# Side-chain chemistry of a minibinder against a PilZ domain-containing protein

A surface that mixes exposed valines and prolines with charged side chains poses a double problem: a binder must cover the nonpolar patches while leaving nearby charges paired or solvated. This site on a PilZ domain-containing protein from Myxococcia presented that problem to a helical minibinder of 77 residues. All structures and changes in binding described here came from computation, not experiment.

Target sequence: MATSHFILLIETDPSQTGTLATQLVRLGVEPIRVADLNEAVETVKSRQYAISAILLPSELPGKLVGKALKIMRRREPVLPAMVYGKVPDRSQRKHLRQAGVLLALWDGYDEGMLRFQINRMISGENQNSVRGARRAPTHTPVRIRVGGREKVGVLYSLSESGCFIESPRASMDGARLTMIFVLDEHQFEIDGTVAFANVPGNLKRPNLPLGMGVRFDELPAPLRNPLAAFIQERMASLEV

Starting binder: NEEQELFYKDAKEFLEELKSDTKKNGKLSDDMVEYYIRVYNLFKEFLPDKPEIINEIKDFAEKNATKEQKEKFKKKL

Here is the predicted structure of the unmutated complex.
């Protein structure tokens, strides 16, 4: 496949991860499924695949993870890693962070969280992400009022200053619109201006789906703290 | 609910866009194939009570897809 990436997926219980493997394929990546850290090390050492990232269960002892990653990173010096599964206790989290595993996908994740983490790992936008405005992944319907009409899209990502809306029918650059959506049972109604559109045959941002980037015109004061809190909490849930 | 009614309208419009793209190009364009794969899964998620339009979109896309494009459908849908 022209844009295929290989993701090393460690599955200590394959019956629990079949959904994750399927979701990875739907994102356009190829999971290489292995049973443990030893198989993961051997797979990397074999050089059979150019491994773009590794996903490992959170119950693997963090000190053993650290040793294995050190070995694998001799061959793949830039090898992003993410833990998945149940949130581990404080000690295990500390060991995972010390092993250099900073990204997480905890049980109960939605498609937006998975998509976000995979994209940042394979794009080279790793744990040293840009520090300015934080952008949280989302996956929720958004109603859009524009030009006396109402449309719908899926809120794909969100910052304090704008969002990206996935939609088959992006509005033109400069269009003014009102966005209505719910996050954590809090309703948001925000005016914005289309900053760019991804349409068939002209993807201004090829890493994004069809849709539009929208800059918020003015964020109503009562919404500022709820929005910032959502972003902070959502981003924190994606870290070890 | 209001979001579902809007998704339903959007799904009907997308079907017409697929038909128009296919008529113009004689087949589904590669760009439209990638977009179909994404929006089909979105429509399934957000229109669980409207299988008829979802199936109509799928049937049209499969009828007009190349063998290579159909392999993408099997993999990602």
């Amino acid at each position: 496949m022209a844009t295929s990436h290989f993701i090393l997926l460690i599955e200590t219980d394959p019956s629990q991860t079949g959904t994750l493997a399927t979701q990875l394929v739907r994102l356009g990546v190829e999971p290489i499924r292995v049973a443990d850290l030893n198989e993961a090390v051997e797979t990397v050492k074999s050089r059979q695949y150019a491994i773009s990232a590794i996903l490992l269960p959170s119950e693997l002892p963090g000190k053993l993870v650290g040793k294995a990653l050190k070995i694998m990173r001799r061959r793949e010096p830039v090898l992003p890693a993410m833990v998945y599964g149940k949130v581990p206790d404080r000690s295990q989290r500390k060991h995972l962070r010390q092993a250099g595993v900073l990204l997480a996908l905890w049980d109960g994740y939605d498609e937006g969280m998975l998509r976000f983490q995979i994209n940042r790992m394979i794009s080279g936008e790793n744990q040293n992400s840009v520090r300015g405005a934080r952008r949280a992944p989302t996956h929720t319907p958004v109603r859009i009022r524009v030009g006396g009409r109402e449309k719908v899209g899926v809120l794909y990502s969100l910052s304090e200053s704008g969002c990206f809306i996935e939609s088959p029918r992006a509005s033109m650059d400069g269009a003014r619109l009102t966005m209505i959506f719910v996050l954590d049972e809090h309703q948001f109604e925000i005016d914005g201006t289309v900053a760019f559109a991804n349409v068939p045959g002209n993807l201004k941002r090829p890493n994004l789906p069809l849709g539009m980037g929208v800059r918020f015109d003015e964020l109503p004061a009562p919404l500022r703290n709820p929005l910032a809190a959502f972003i902070q909490e959502r981003m924190a849930s994606l870290e070890v | 609910n209001e979001e579902q009614e809007l998704f339903y309208k959007d799904a009907k419009e997308f079907l017409e866009e697929l038909k128009s793209d296919t008529k113009k190009n004689g087949k589904l364009s590669d760009d439209m194939v990638e977009y179909y794969i994404r929006v089909y899964n979105l429509f399934k998620e957000f229109l669980p009570d409207k299988p008829e339009i979802i199936n109509e979109i799928k049937d049209f896309a499969e009828k007009n897809a190349t063998k290579e494009q159909k392999e993408k459908f099997k993999k990602k849908l």

Initially, binder helix 1 ran past target Arg143, Val152 and Arg169, while helix 2 covered target His139, Val154 and Pro168. Each candidate was compared with the parent sequence, meaning the best design at that point.

## 1. Candidate R38K

R38K left predicted affinity about the same, and the parent sequence was kept. In helix 2, arginine had only grazed target Glu166, whereas lysine lay against target Leu203 and Leu210. Both are flexible and positively charged, which may explain the tolerance.

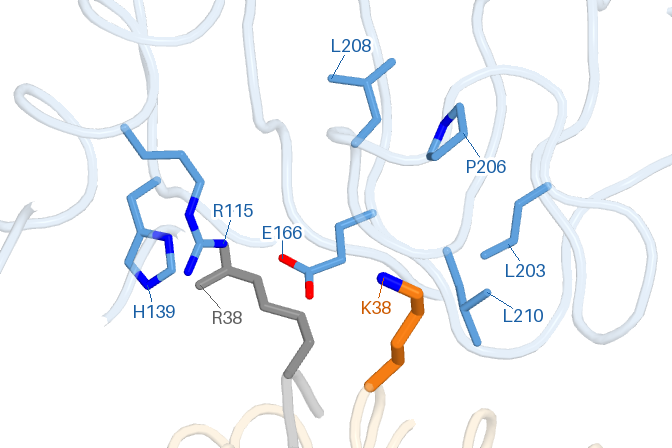
R38K near target Glu166, Leu203 and Leu210, with the old side chain gray, the new one orange and target residues blue. The close-ups each come from a single predicted structure, whose polar contacts are dashed; a bond that most other predictions lack is treated as absent in the text.

## 2. Candidate F7L/R38N/K76W

With F7L/R38N/K76W, predicted affinity fell sharply. Binder Phe7 had covered target Val152 and Val154, while binder Arg38 and Lys76 made only marginal contacts. Losing the aromatic ring may have mattered, but the candidate could not be placed reliably, and no single substitution could be blamed.

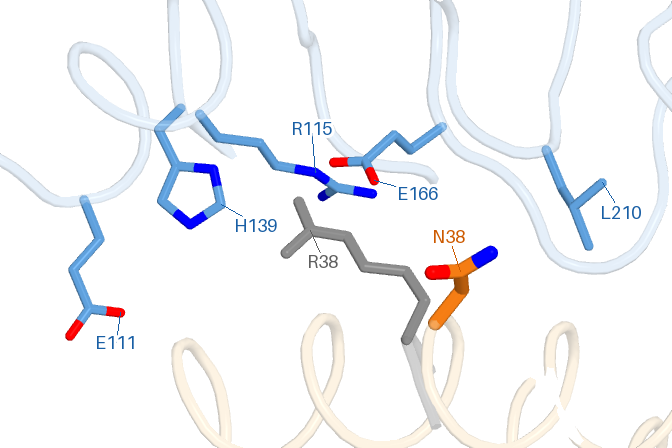
R38N with target Glu111, Arg115 and Glu166.

## 3. Candidate F14E/Y35W

F14E/Y35W ranked far worse. Binder Phe14 had brushed target Arg169, and binder Tyr35 had rested on target Pro168 and Leu210. No dependable complex emerged, so harm from either the new charge or the bulkier ring remained conjecture.

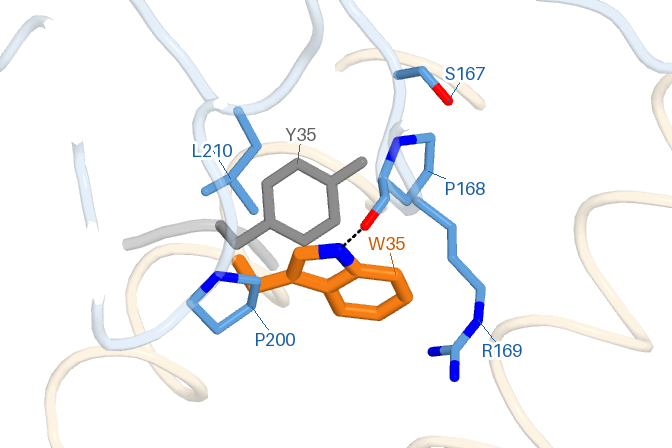
Y35W beside target Pro168, Pro200 and Leu210.

## 4. Candidate E45L

Predicted affinity was much lower with E45L alone. Binder Glu45, in helix 2, had packed against target His139 and hydrogen-bonded to it, despite the like charge of target Glu111 nearby. Leucine cannot form that bond, which plausibly explained the loss, although its own placement was uncertain.

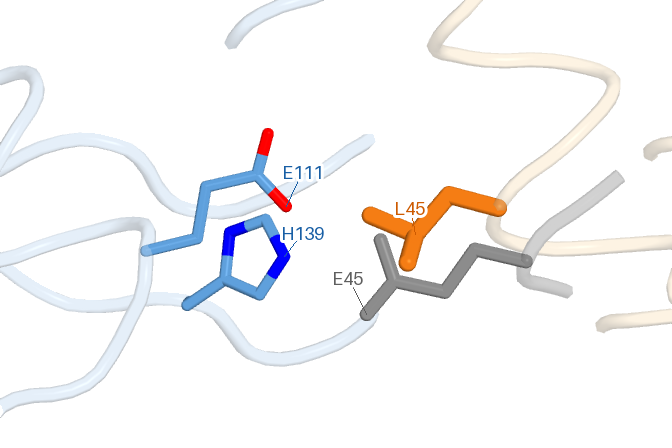
E45L next to target Glu111 and His139.

## 5. Candidate L42K/F46V/K76I

L42K/F46V/K76I brought a steep fall in predicted affinity. Binder Leu42 had contacted target Val154 and Glu166, and binder Phe46 had spanned target His139, Pro141 and Val154; binder Lys76 was peripheral. Adding charge and removing a ring probably spoiled this largely nonpolar patch, though no trustworthy binding arrangement was found.

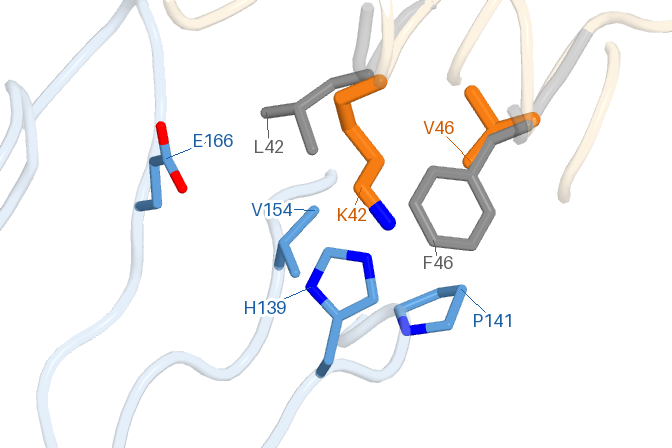
L42K/F46V laid onto the earlier design's pose, with target His139, Pro141, Val154 and Glu166.

## 6. Candidate E17D/V39N/K75R

E17D/V39N/K75R ranked better and became the parent sequence. Binder Asp17 preserved the salt bridge to target Arg169, and binder Asn39 reached target Pro168, where valine had made no steady contact. Binder position 75 lost its contact with target Met1. Elsewhere, binder Asp31 and Glu34 met target Pro200, while binder Asp10 lost its salt bridge. Closer seating of helix 2 may have helped, but the substitutions were not tested separately.

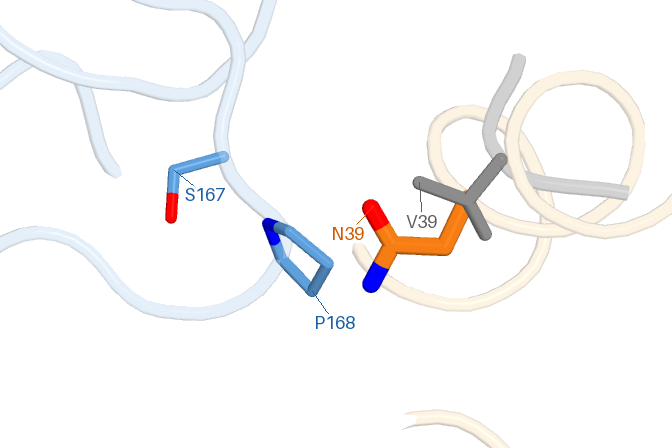
V39N alongside target Ser167 and Pro168.

## 7. Candidate F7Y/Y35I/K76F

Predicted affinity fell far below the parent's with F7Y/Y35I/K76F. Binder Phe7 had lain on target Pro141, Val152 and Val154, and binder Tyr35 on target Pro200 and Leu210; binder Lys76 had no stable partner. A hydroxyl might be costly on the valine patch, but the modelled complex was too uncertain to tell.

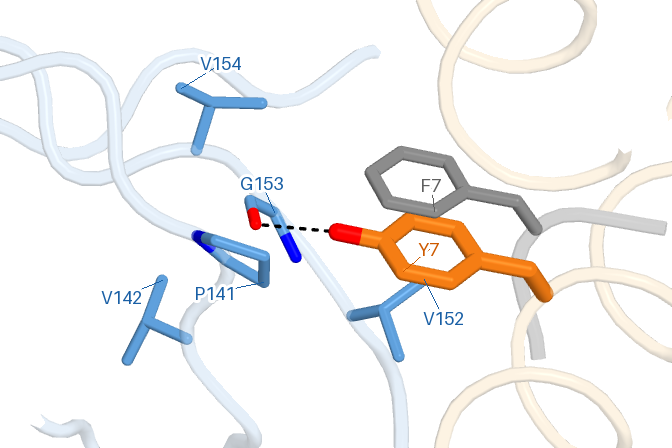
F7Y among target Pro141, Val152 and Val154.

## 8. Candidate F7V/N39Q/F43M

The F7V/N39Q/F43M candidate ranked much worse. Binder Val7 scarcely reached target Val152, and binder Gln39 and Met43 both lacked their predecessors' packing against target Pro168. The binder shifted, and its new contacts apparently failed to compensate.

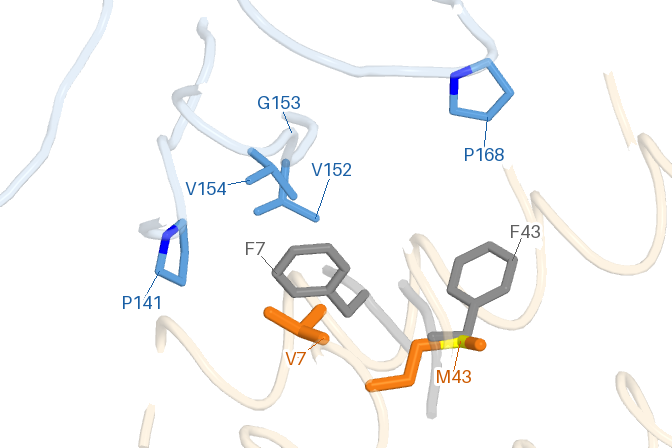
F7V/F43M with target Pro141, Val152, Val154 and Pro168.

## 9. Candidate D17E/K72L/K76Y

D17E/K72L/K76Y ranked about level with the parent sequence and was not adopted. Either acid at binder position 17 paired with target Arg169, and binder position 72 remained without a steady partner. Binder Tyr76 gained contacts with target Met1 and Gly28, with no evident net benefit.

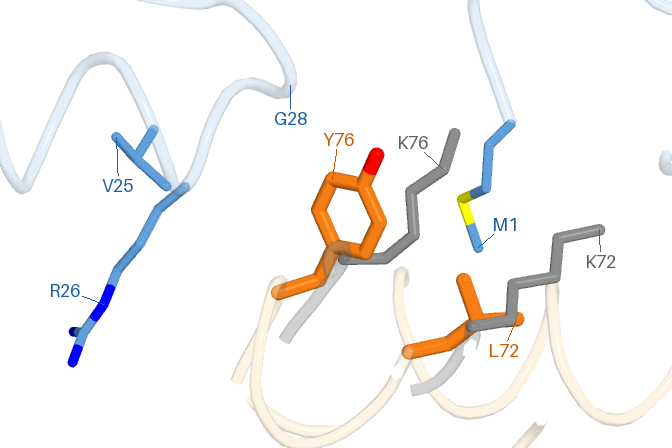
K72L/K76Y with target Met1, Val25, Arg26 and Gly28.

## 10. Candidate Y35A

Predicted affinity rose with Y35A, which was carried forward. Tyrosine had packed against target Pro200 and Leu210, which alanine only skimmed, so local contacts did not explain the gain. However, binder Arg38 acquired a hydrogen bond to the backbone of target Pro206, and binder Asp10 met target Pro168. Removing bulk may have let neighbouring residues settle more favorably.

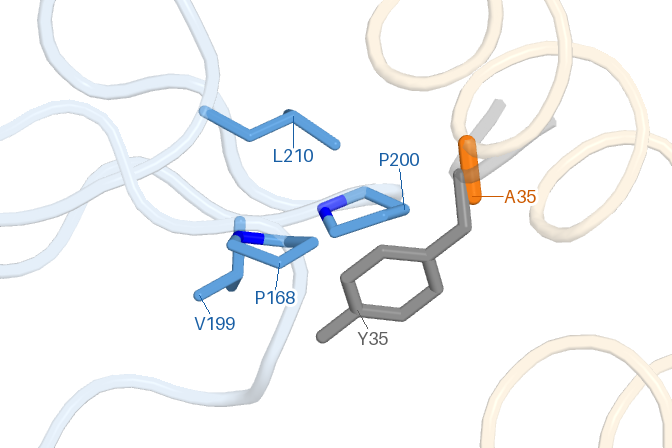
Y35A near target Pro168, Pro200 and Leu210.

## 11. Candidate R38Y

R38Y lowered predicted affinity. Binder Arg38 had stretched along target Leu203 and Leu210, hydrogen-bonding to the backbone of target Pro206 and Leu208; tyrosine merely grazed target Glu166. Together with the earlier tolerance of lysine, this suggested a preference for a long, flexible cation.

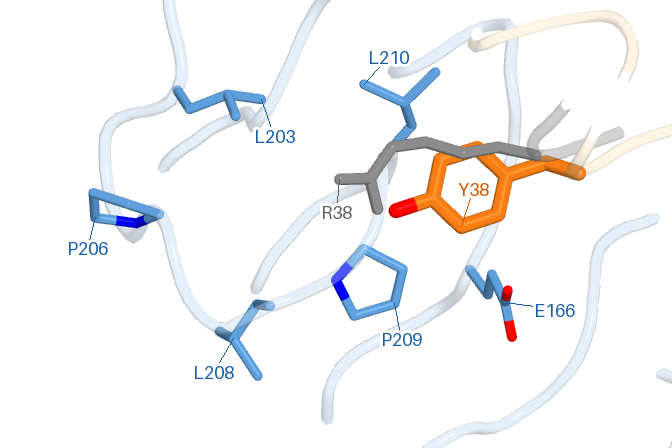
R38Y amid target Glu166, Leu203, Pro206, Leu208 and Leu210.

## 12. Candidate A35G/R38Y/E45S

For A35G/R38Y/E45S, predicted affinity was far lower. Binder Gly35 made no steady contact, and binder Tyr38 lay on target Glu166 and Pro168 without arginine's backbone hydrogen bonds. Binder Ser45 lacked glutamate's bond to target His139. These losses, and glycine's tendency to destabilize helices, may have acted together.

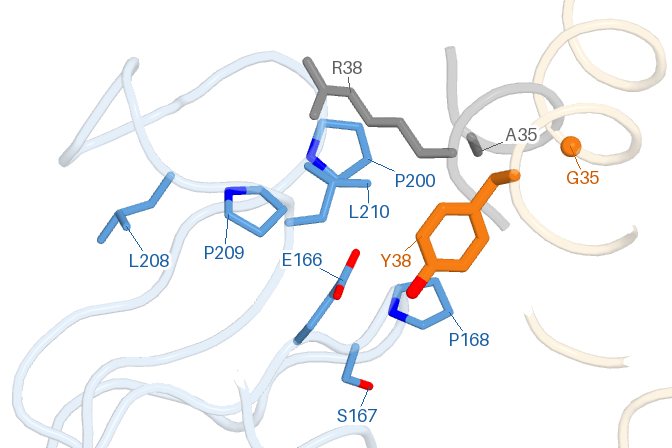
A35G/R38Y with target Glu166, Pro168, Pro200 and Leu210.

## 13. Candidate E2K/D10E/K76R

E2K/D10E/K76R had higher predicted affinity and replaced the parent sequence. Binder position 2 exchanged a salt bridge with target Arg143 for one with target Glu150. The longer acid at binder position 10 left target Pro168 and paired with target Arg169. In helix 4, binder Arg76 turned a glancing contact into packing against target Arg26 and Gly28, with a hydrogen bond to the former's backbone. Any of these could have contributed.

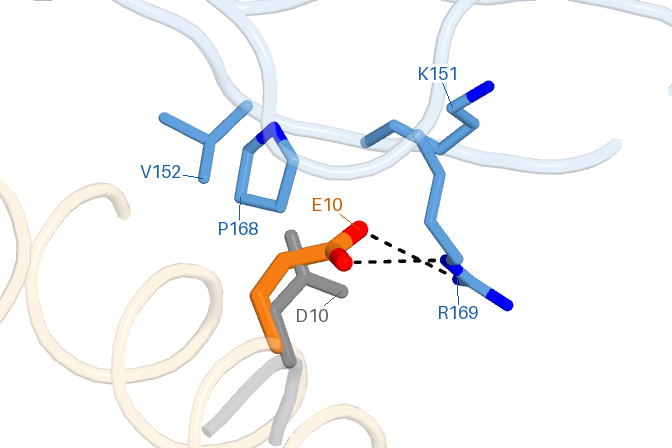
D10E beside target Val152, Pro168 and Arg169.

## 14. Candidate E3P/A35L/L42Y

E3P/A35L/L42Y ranked far worse than its parent. Binder Pro3 lacked glutamate's salt bridge to target Arg143, binder Leu35 added contact with target Leu210, and binder Tyr42 kept target Val154 and Pro168 but lost Glu166. Binder Asp31 also lost its hold on target Pro200 and Gly201, suggesting that the larger side chains may have displaced helix 2.

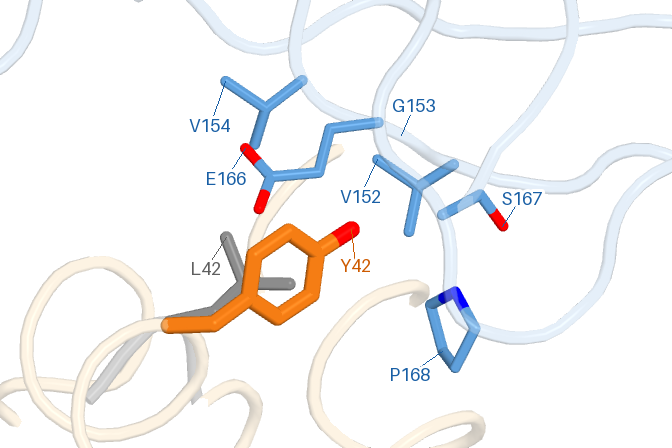
L42Y near target Val154, Glu166 and Pro168.

## 15. Candidate E3G/N39Y

With E3G/N39Y, predicted affinity rose, and both substitutions were retained. Binder Asn39 had touched only target Pro168; tyrosine also packed against target Glu166, Ser167 and Leu210, hydrogen-bonding to the backbone of the last two. Binder Gly3 gave up glutamate's contacts, including the salt bridge to target Arg143. Binder Glu10 also lost its salt bridge, and binder Arg38 its backbone bonds. The tyrosine plausibly outweighed these losses, although it was never tested alone.

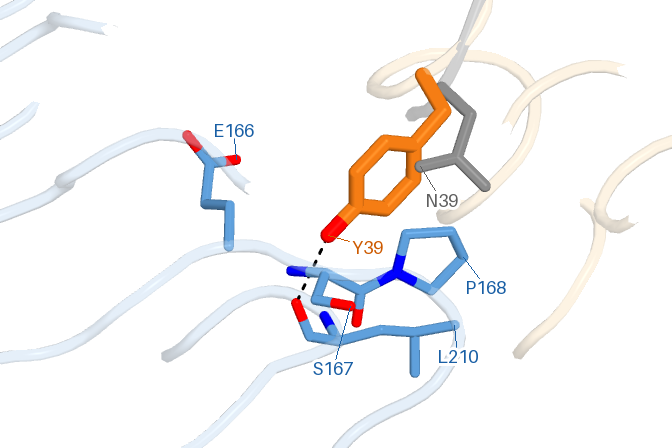
N39Y with target Glu166, Ser167, Pro168 and Leu210.

## The resulting design

Candidate 15 was the best overall and ranked far better than the starting binder, from which it differed by E2K/E3G/D10E/E17D/Y35A/V39Y/K75R/K76R.

Final binder: NKGQELFYKEAKEFLEDLKSDTKKNGKLSDDMVEAYIRYYNLFKEFLPDKPEIINEIKDFAEKNATKEQKEKFKRRL

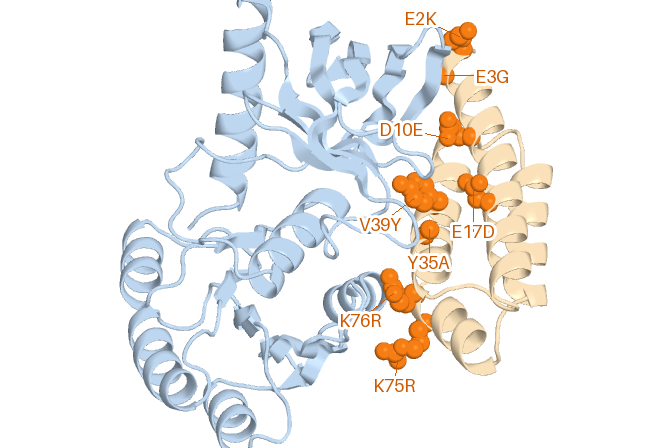
The final complex, with the target pale blue, the binder pale orange and side chains that differ from the start as orange spheres.

## What the predictions favored

The predictions favored a nonpolar centre, with binder Phe7, Leu42 and Phe46 gathered around target Val154. Beside it, the best design placed binder Tyr39 against target Pro168, combining ring packing with hydrogen bonds to the target backbone. Single substitutions gave the clearest guidance, all on helix 2: a small alanine at position 35, a flexible cation at 38, and glutamate at 45 to bond with target His139. In the final model, binder Arg38 paired with target Glu111 and Glu166.

At the rim, the favored design offered complementary charges: binder Lys2 for target Glu150, acids at binder positions 13 and 17 for target Arg169, and binder Arg75 for target Glu30. Binder Arg76 added a bond to the backbone of target Arg26.

The predictions argued directly against tyrosine at binder position 38 and leucine at 45. Replacing binder Phe7, Leu42 or Phe46, or putting glycine or a bulky hydrophobic residue at 35, also appeared best avoided, although that evidence came from combined substitutions.